# Mutating a nanobody against a Spirochaetota Sel1 repeat protein

The target was a Sel1 repeat protein from Spirochaetota, or possibly one domain of it: MIKKGNDKKRTVDSKTRVQLIRKGNEFFTEGNIPAAEKIFLTTDYKDGLVRLGDYYMGKSDIEKACDMYFKSENSSKIEEFCKYSAKVIQKWLKDDDDDAVVDKIIITK

The starting nanobody, numbered sequentially along its chain, was: QVQLVESGGGSVQAGGSLRLSCAASGRISKKVLYAWFRQAPGKERENVAVILNSSTSTYYAESVKGRFTISRDNAKNTVYLQMNSLKPEDTAVYYCAAIYLSSIRSSSSGDNYYWGQGTQVTVSS

Co-folded model of the target and the binder:
Amino acid sequence: MIKKGNDKKRTVDSKTRVQLIRKGNEFFTEGNIPAAEKIFLTTDYKDGLVRLGDYYMGKSDIEKACDMYFKSENSSKIEEFCKYSAKVIQKWLKDDDDDAVVDKIIITK
Amino acid sequence: QVQLVESGGGSVQAGGSLRLSCAASGRISKKVLYAWFRQAPGKERENVAVILNSSTSTYYAESVKGRFTISRDNAKNTVYLQMNSLKPEDTAVYYCAAIYLSSIRSSSSGDNYYWGQGTQVTVSS
């Protein structure tokens, strides 16, 4: 008689994921951001990722804030971040254009 | 230092399509956000689309949603803007811009962003 094949184990179920997210939220509240971040990334907890984005924005860590918002796939937060970024670039382009005009006037004799 | 060169502009009839390219050269050692801007005559530059160099996530201005697609090819260090269903109001000089994410909160430009000379797009009826 042919022997059995291998049984498949199930991956982490939804109850275990919920418990991990609760632990991640506890870490976030306690200020243990690295632990919270690891959990939120592992569980793909979108609301947690948005909260990390907001946290990093408040710390002026724009690179991490962007990474969290884009991984959250929250279109409202991504739109806000991109509009802010576009306004910064637009202001810098205008400031540089204005400075170039002033420099030409001063340099030209 | 990063240099940006746009290409692919030209004249097309309304309803037509164009594909713009933005080739980036030089060393990119930080996360960069790429954006397309356009400037129509007598108007200020406006953002058209944004893409992060480490992600497929994108943003579009409302006036171009569903018609324009931004994409990137990291192997070629190139960003694209596919423009479909073109309208006369899309006529503008199109600029590619790049900004280091670490610089976005800065009050001064310094060497924290780059932009090209632009490429003309003309859409006639």

All structures and changes in binding described here were predicted by computer, and none was measured experimentally.

## Step 1: Phe for Leu52, Ala for Ser103, Asp for Ser109

The nanobody received phenylalanine in place of Leu52 in CDR2 and, in CDR3, alanine in place of Ser103 and aspartate in place of Ser109. Leu52 had rested on target Cys66. Ser103 had grazed target Trp92, while Ser109 lay against it and hydrogen-bonded to target Asp96.

Predicted binding was about the same, so the starting sequence remained the working design. Phe52 additionally reached target Phe81 and Cys82, and Ala103 settled on Trp92, but Asp109 made no lasting contact. Better nonpolar packing may have offset the lost hydrogen bond.

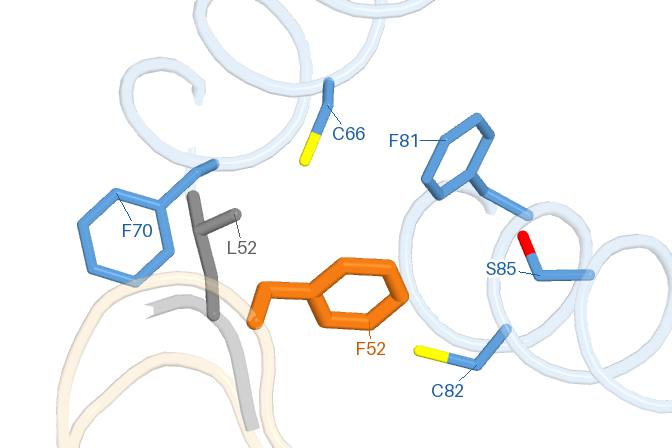
Phenylalanine (orange) in place of Leu52 (gray), with target Cys66, Phe70, Phe81, Cys82 and Ser85 in blue. The close-ups each come from a single predicted structure, whose polar contacts are dashed; the text follows the consensus of the predictions, so the two can differ.

## Step 2: Glu for Lys31, Phe for Tyr113

This step put glutamate in place of Lys31, a CDR1 residue touching target Glu63, and phenylalanine in place of Tyr113. That CDR3 tyrosine had lain against target Trp92, Leu93 and Asp96, hydrogen-bonding to Asp96 and the Trp92 backbone.

The pair underperformed in silico and was dropped. No reliable complex emerged, though repulsion between the new glutamate and target Glu63 was a plausible cause.

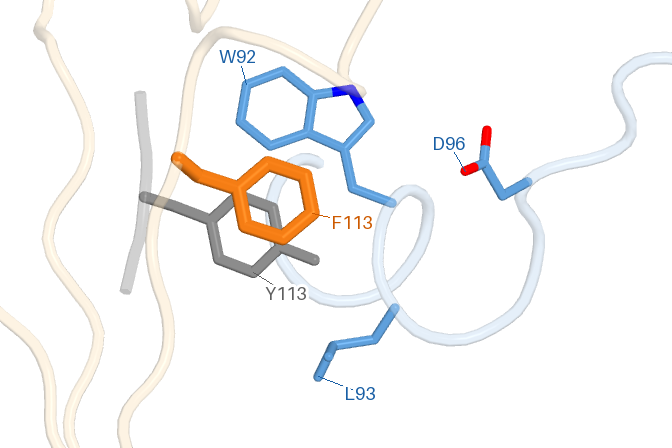
Phenylalanine in place of Tyr113, beside target Trp92, Leu93 and Asp96.

## Step 3: Tyr for Ile99, Gly for Leu101

CDR3 took tyrosine in place of Ile99 and glycine in place of Leu101. Ile99 had contacted target Ile89 and Trp92, and Leu101 target Glu63 and Cys66.

The calculation disfavored this variant and could not place it with confidence. Tyrosine may have crowded its site, or glycine may have left a cavity and loosened the loop.

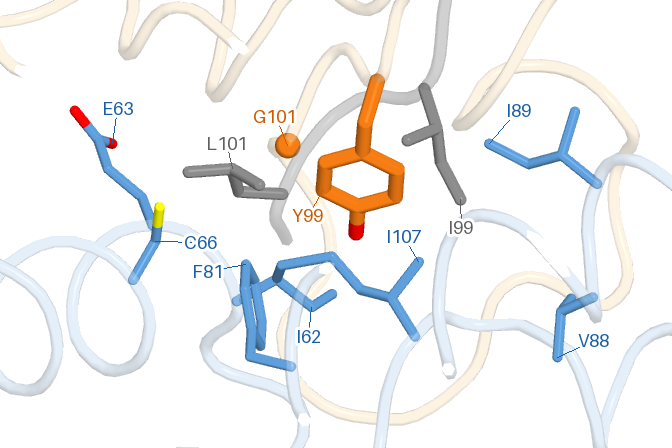
Tyrosine in place of Ile99 and glycine in place of Leu101, with target residues including Glu63, Cys66 and Ile89.

## Step 4: Arg for Leu33, Asn for Ser103

Arginine in place of Leu33, in CDR1, came with asparagine in place of Ser103. Leu33 had only brushed target Phe81 and Ser85, as Ser103 had target Trp92.

Predicted binding was weaker, and the binding geometry was uncertain. Burying a long, charged side chain near Phe81 could have been costly, although the mutations were not tested separately.

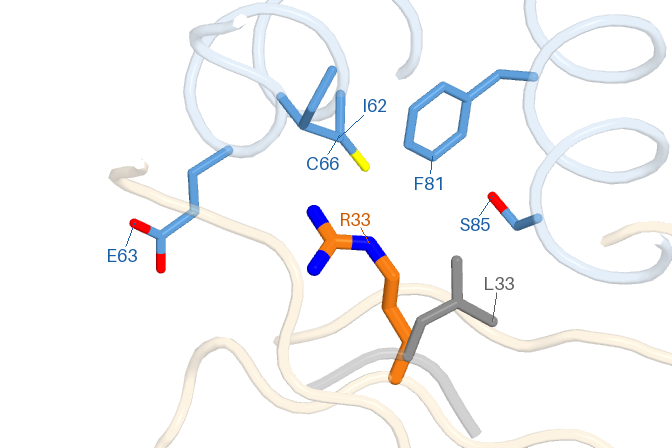
Arginine in place of Leu33, overlaid on the earlier design's pose, with target residues including Phe81 and Ser85.

## Step 5: Phe for Leu101

The only mutation was phenylalanine in place of Leu101, which had sat against target Glu63 and Cys66.

It was predicted to diminish binding. There was no dependable structure to inspect, but the result suggested that a rigid aromatic ring fitted poorly in the space leucine had occupied.

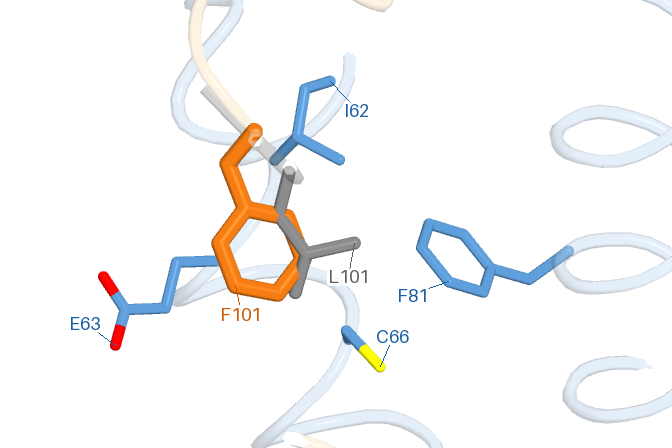
Phenylalanine in place of Leu101, among target Ile62, Glu63, Cys66 and Phe81.

## Step 6: Glu for Tyr113

Glutamate in place of Tyr113 removed the ring that had met target Trp92, Leu93 and Asp96.

The calculation showed no clear preference, and the mutation was not kept. The nanobody shifted, Glu113 touched only Trp92, and framework Arg45 lost its salt bridge to target Asp97. Despite its hydrogen bonds, the tyrosine appeared to be dispensable.

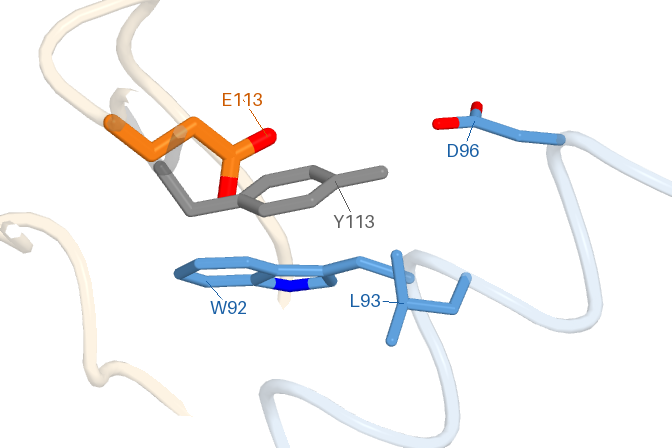
Glutamate in place of Tyr113, near target Trp92, Leu93 and Asp96.

## Step 7: His for Arg105, Trp for Tyr113

Histidine in place of Arg105, a CDR3 neighbor of target Ser60 and Ile62, was paired with tryptophan in place of Tyr113, beside target Trp92, Leu93 and Asp96.

Modelled binding hardly moved, and the working design stayed. Both new rings preserved the old packing, while hydrogen bonds from nanobody positions 44, 109 and 113 disappeared. Those bonds perhaps added little, as is common where water can replace a partner.

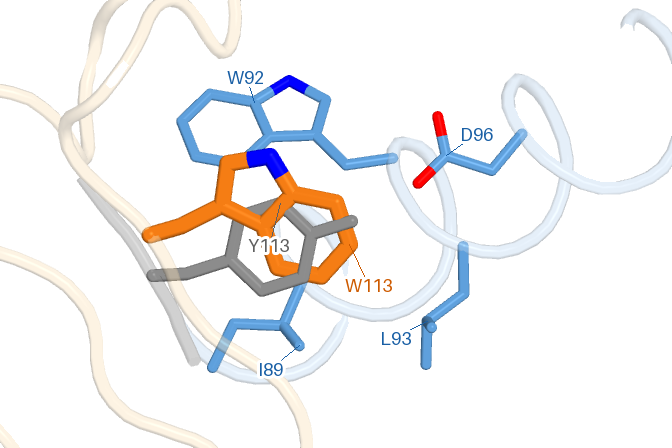
Tryptophan in place of Tyr113, with target Ile89, Trp92, Leu93 and Asp96.

## Step 8: Phe for Tyr59, Met for Ala97 and Ser109

Phenylalanine went in place of Tyr59, and methionine in place of both Ala97 and Ser109. In CDR2, Tyr59 had leaned on target Glu79 and Cys82. In CDR3, Ala97 had scarcely reached target Ile89, and Ser109 had engaged target Trp92 and Asp96.

By the model, this variant was less likely to bind, and its position was unresolved. Crowding by either methionine or the loss of a hydroxyl group could have been responsible.

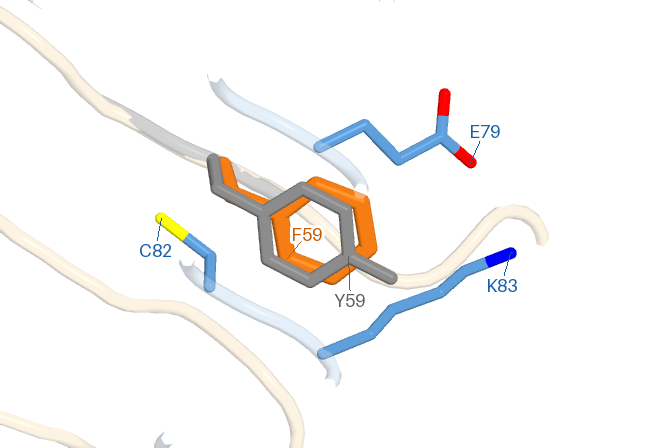
Phenylalanine in place of Tyr59, overlaid on the earlier design's pose, with target Glu79, Cys82 and Lys83.

## Step 9: Ser for Tyr59, Met for Tyr113

Next came serine in place of Tyr59 and methionine in place of Tyr113, removing the rings beside target Cys82 and Trp92, respectively.

The variant underperformed the working design in silico and gave no trustworthy complex. Since position 113 had tolerated quite different residues, suspicion fell more on lost packing at 59.

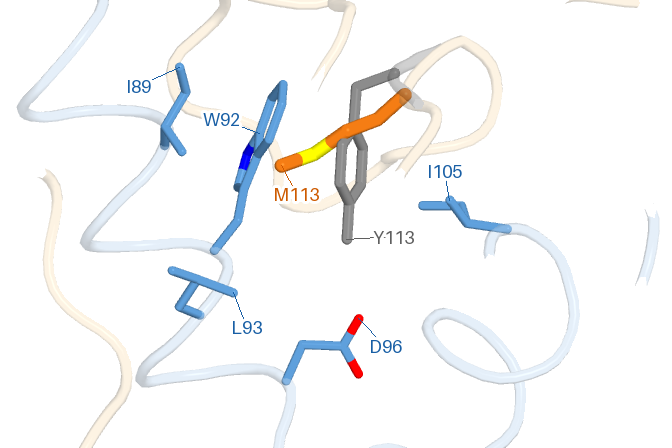
Methionine in place of Tyr113, with target residues including Trp92, Leu93 and Asp96.

## Step 10: Asn for Leu52, Met for Ser57, Leu for Ser107

CDR2 received asparagine in place of Leu52 and methionine in place of Ser57, which had touched target Cys66 and Phe70, respectively. CDR3 received leucine in place of Ser107, at the edge of target Trp92.

Together they were predicted to diminish binding. The model settled on no clear arrangement, so a mismatch between polar asparagine and the nonpolar surface around Cys66 remained a guess.

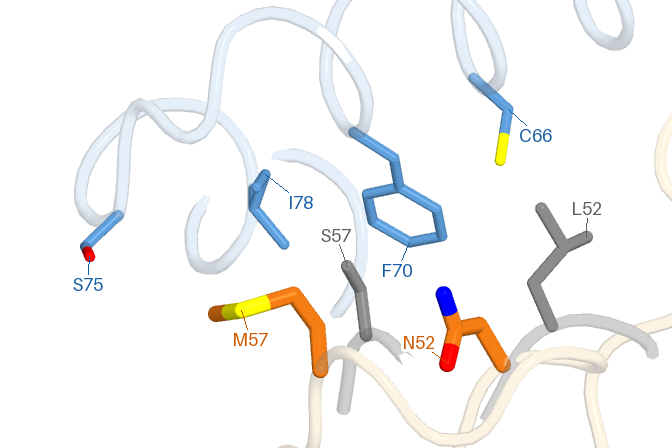
Methionine in place of Ser57 and asparagine in place of Leu52, with target Cys66, Phe70, Ser75 and Ile78.

## Step 11: Arg for Tyr59 and Tyr113

Arginine was put in place of both Tyr59 and Tyr113, whose contacts had included target Glu79 and Asp96, respectively.

The double mutation was disfavored by the calculation, with no reliable contacts to explain why. Placing positive charges near acidic target residues was apparently not enough.

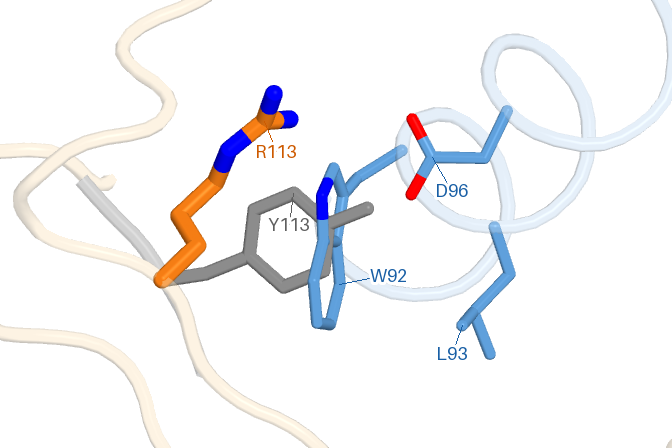
Arginine in place of Tyr113, beside target Trp92, Leu93 and Asp96.

## Step 12: His for Tyr59, Tyr for Ile104, Asn for Arg105

This step combined histidine in place of Tyr59, tyrosine in place of Ile104 and asparagine in place of Arg105. Ile104, in CDR3, had nestled among target Ile62, Tyr84 and Val88. Tyr59 had met target Glu79 and Cys82, and Arg105 target Ser60 and Ile62.

Predicted binding was essentially unchanged, and the starting sequence was retained. His59 hydrogen-bonded to target Glu79, Tyr104 to target Ser85, and Asn105 to the target Ser60 backbone. Losses elsewhere, including the bond from framework Glu44 to target Gln90, may have cancelled these gains.

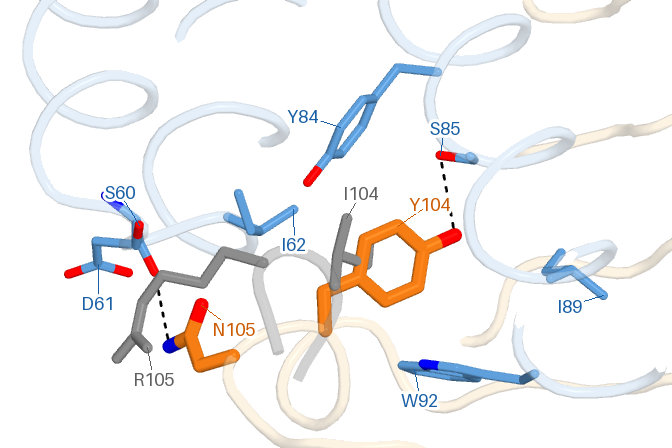
Tyrosine in place of Ile104 and asparagine in place of Arg105, with target residues including Ser60, Ile62, Tyr84 and Ser85.

## Step 13: Ile for Leu101, Gly for Ser108

CDR3 took isoleucine in place of Leu101, next to target Glu63 and Cys66, and glycine in place of Ser108, which had skimmed target Trp92.

The pair outperformed the starting sequence in silico and became the working design. Ile101 kept only the Cys66 contact and Gly108 stayed peripheral, but nanobody Asn53 reached target Phe70 and nanobody Lys65 formed a salt bridge with target Glu79. Some other contacts lapsed. Altered branching or a more flexible loop may have let the nanobody seat differently.

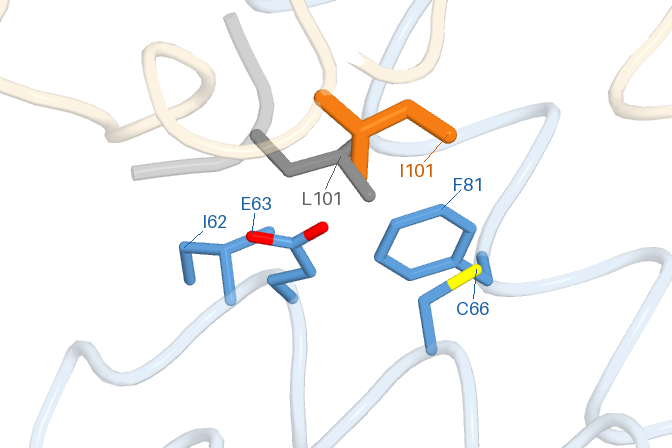
Isoleucine in place of Leu101, among target Ile62, Glu63, Cys66 and Phe81.

## Step 14: Val for Ile99, Leu for Ile104

Valine in place of Ile99 accompanied leucine in place of Ile104. In the working design, Ile99 had touched target Ile89 and Trp92, and Ile104 target Ile62, Tyr84, Ser85 and Val88.

Predicted binding was stronger, and both mutations were carried forward. Val99 kept the same partners. Leu104 added target Phe81 and Trp92 and made a backbone hydrogen bond with Tyr84. Leucine's shape possibly suited this largely nonpolar surface better, though valine may also have contributed.

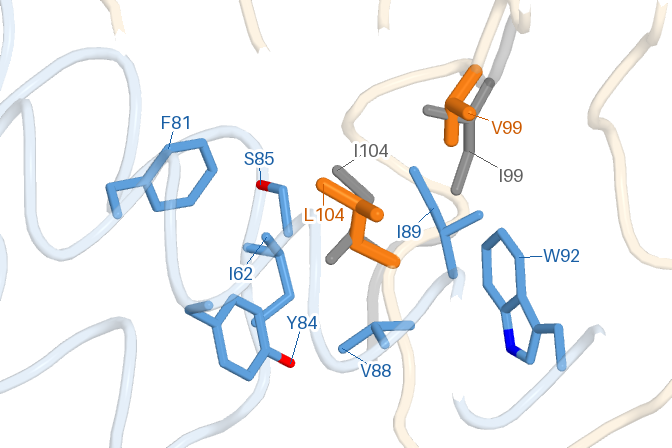
Leucine in place of Ile104 and valine in place of Ile99, with target residues including Phe81, Tyr84, Ile89 and Trp92.

## Step 15: Trp for Thr56, Gln for Ser106

The mutations were tryptophan in place of Thr56 in CDR2 and glutamine in place of Ser106 in CDR3. The old residues had made only glancing contact with target Ile78 and Lys91, respectively.

The calculation disfavored the pair, which was discarded. Gln106 made a backbone hydrogen bond with target Trp92, but Trp56 found no stable partner. Nanobody Leu52 and Asn53 left target Cys66 and Phe70, so disturbed CDR2 packing may have outweighed new salt bridges elsewhere.

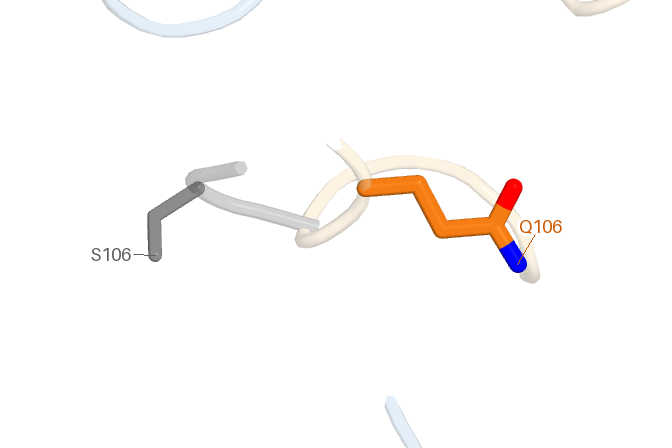
Glutamine in place of Ser106, with the earlier nanobody overlaid on the new pose and no target residue near enough to draw.

## Step 16: Ala for Tyr113

Alanine was tried in place of Tyr113, which at this stage lay on target Trp92 and hydrogen-bonded to target Asp96.

This single mutation was predicted to boost binding and joined the working design. Ala113 hardly reached Trp92, while nanobody Ser106 came against target Lys91. The contacts did not readily explain the gain, though removing the ring may have given CDR3 room to settle.

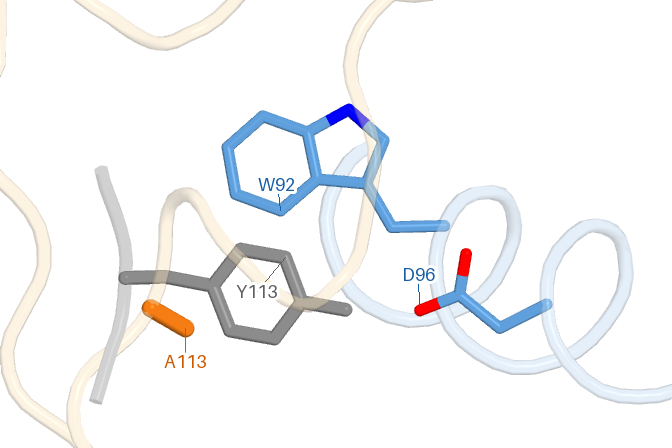
Alanine in place of Tyr113, near target Trp92 and Asp96.

## Step 17: Val for Leu33, Ala for Thr58 and Gly110

Valine went in place of Leu33, and alanine in place of both Thr58 in CDR2 and Gly110 in CDR3. Leu33 had rested on target Ser85, Thr58 had grazed target Glu79 and Cys82, and Gly110 had made a backbone hydrogen bond with target Asp96.

The variant was more likely to bind, by the model, and all three mutations were kept. Ala110 retained the hydrogen bond and added contact with target Trp92 and Leu93, while Val33 and Ala58 stayed at the margins. Nanobody Leu52 and Ser57 also reached target Ile78. The added methyl group at 110 plausibly helped, but its effect was not isolated.

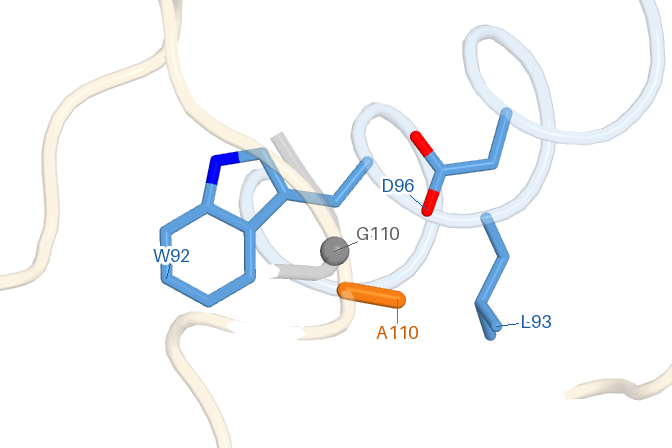
Alanine in place of Gly110, beside target Trp92, Leu93 and Asp96.

## Step 18: Ile for Tyr59, Val for Ile101

Isoleucine in place of Tyr59 was combined with valine in place of Ile101. Tyr59 had covered target Cys82, Lys83 and Ala86, and Ile101 target Ile62, Glu63, Cys66 and Phe81.

Predicted binding was weaker, so neither was adopted. Val101 kept the same neighbors, and Ile59 traded Ala86 for target Glu79. Nanobody Leu52 lost target Ile78, and nanobody Ala110 lost target Leu93, suggesting that the smaller side chains supported the overall fit less well.

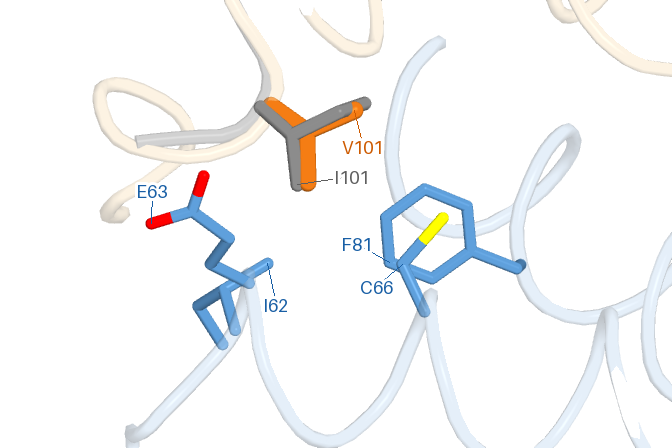
Valine in place of Ile101, among target Ile62, Glu63, Cys66 and Phe81.

## The final design and what the predictions favored

The best design came from step 17 and far outperformed the start in silico, with a confidently modelled interface. It carried Val33, Ala58, Val99, Ile101, Leu104, Gly108, Ala110 and Ala113.

Its sequence was: QVQLVESGGGSVQAGGSLRLSCAASGRISKKVVYAWFRQAPGKERENVAVILNSSTSAYYAESVKGRFTISRDNAKNTVYLQMNSLKPEDTAVYYCAAVYISSLRSSGSADNAYWGQGTQVTVSS

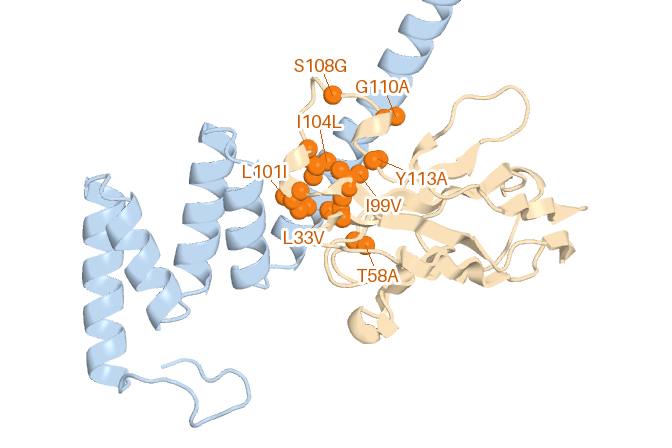
The final complex, with the target pale blue, the nanobody pale orange and side chains that differ from the start as orange spheres.

The predictions favored aliphatic CDR3 side chains fitted to the target's helices: Val99 on target Ile89 and Trp92, Ile101 by target Cys66 and Phe81, Leu104 by target Phe81 and Val88, and Ala110 on target Trp92 and Leu93. CDR2 contributed nonpolar Leu52 on target Cys66, Phe70 and Ile78, and aromatic Tyr59 over target Cys82. Framework Phe37 and Trp115 covered target Ile89 and Leu93. Hydrogen bonds, many involving backbone atoms, lined the target from Gln90 to Asp96.

The clearest preferences, from single mutations, were for small alanine at 113 and against bulky phenylalanine at 101. Combined mutations argued more tentatively for keeping Tyr59 and for avoiding glutamate at 31, arginine at 33, asparagine at 52, large rings at 56 or 99, and glycine at 101. Overall, the predictions favored modest adjustments of nonpolar shape over added bulk or charge.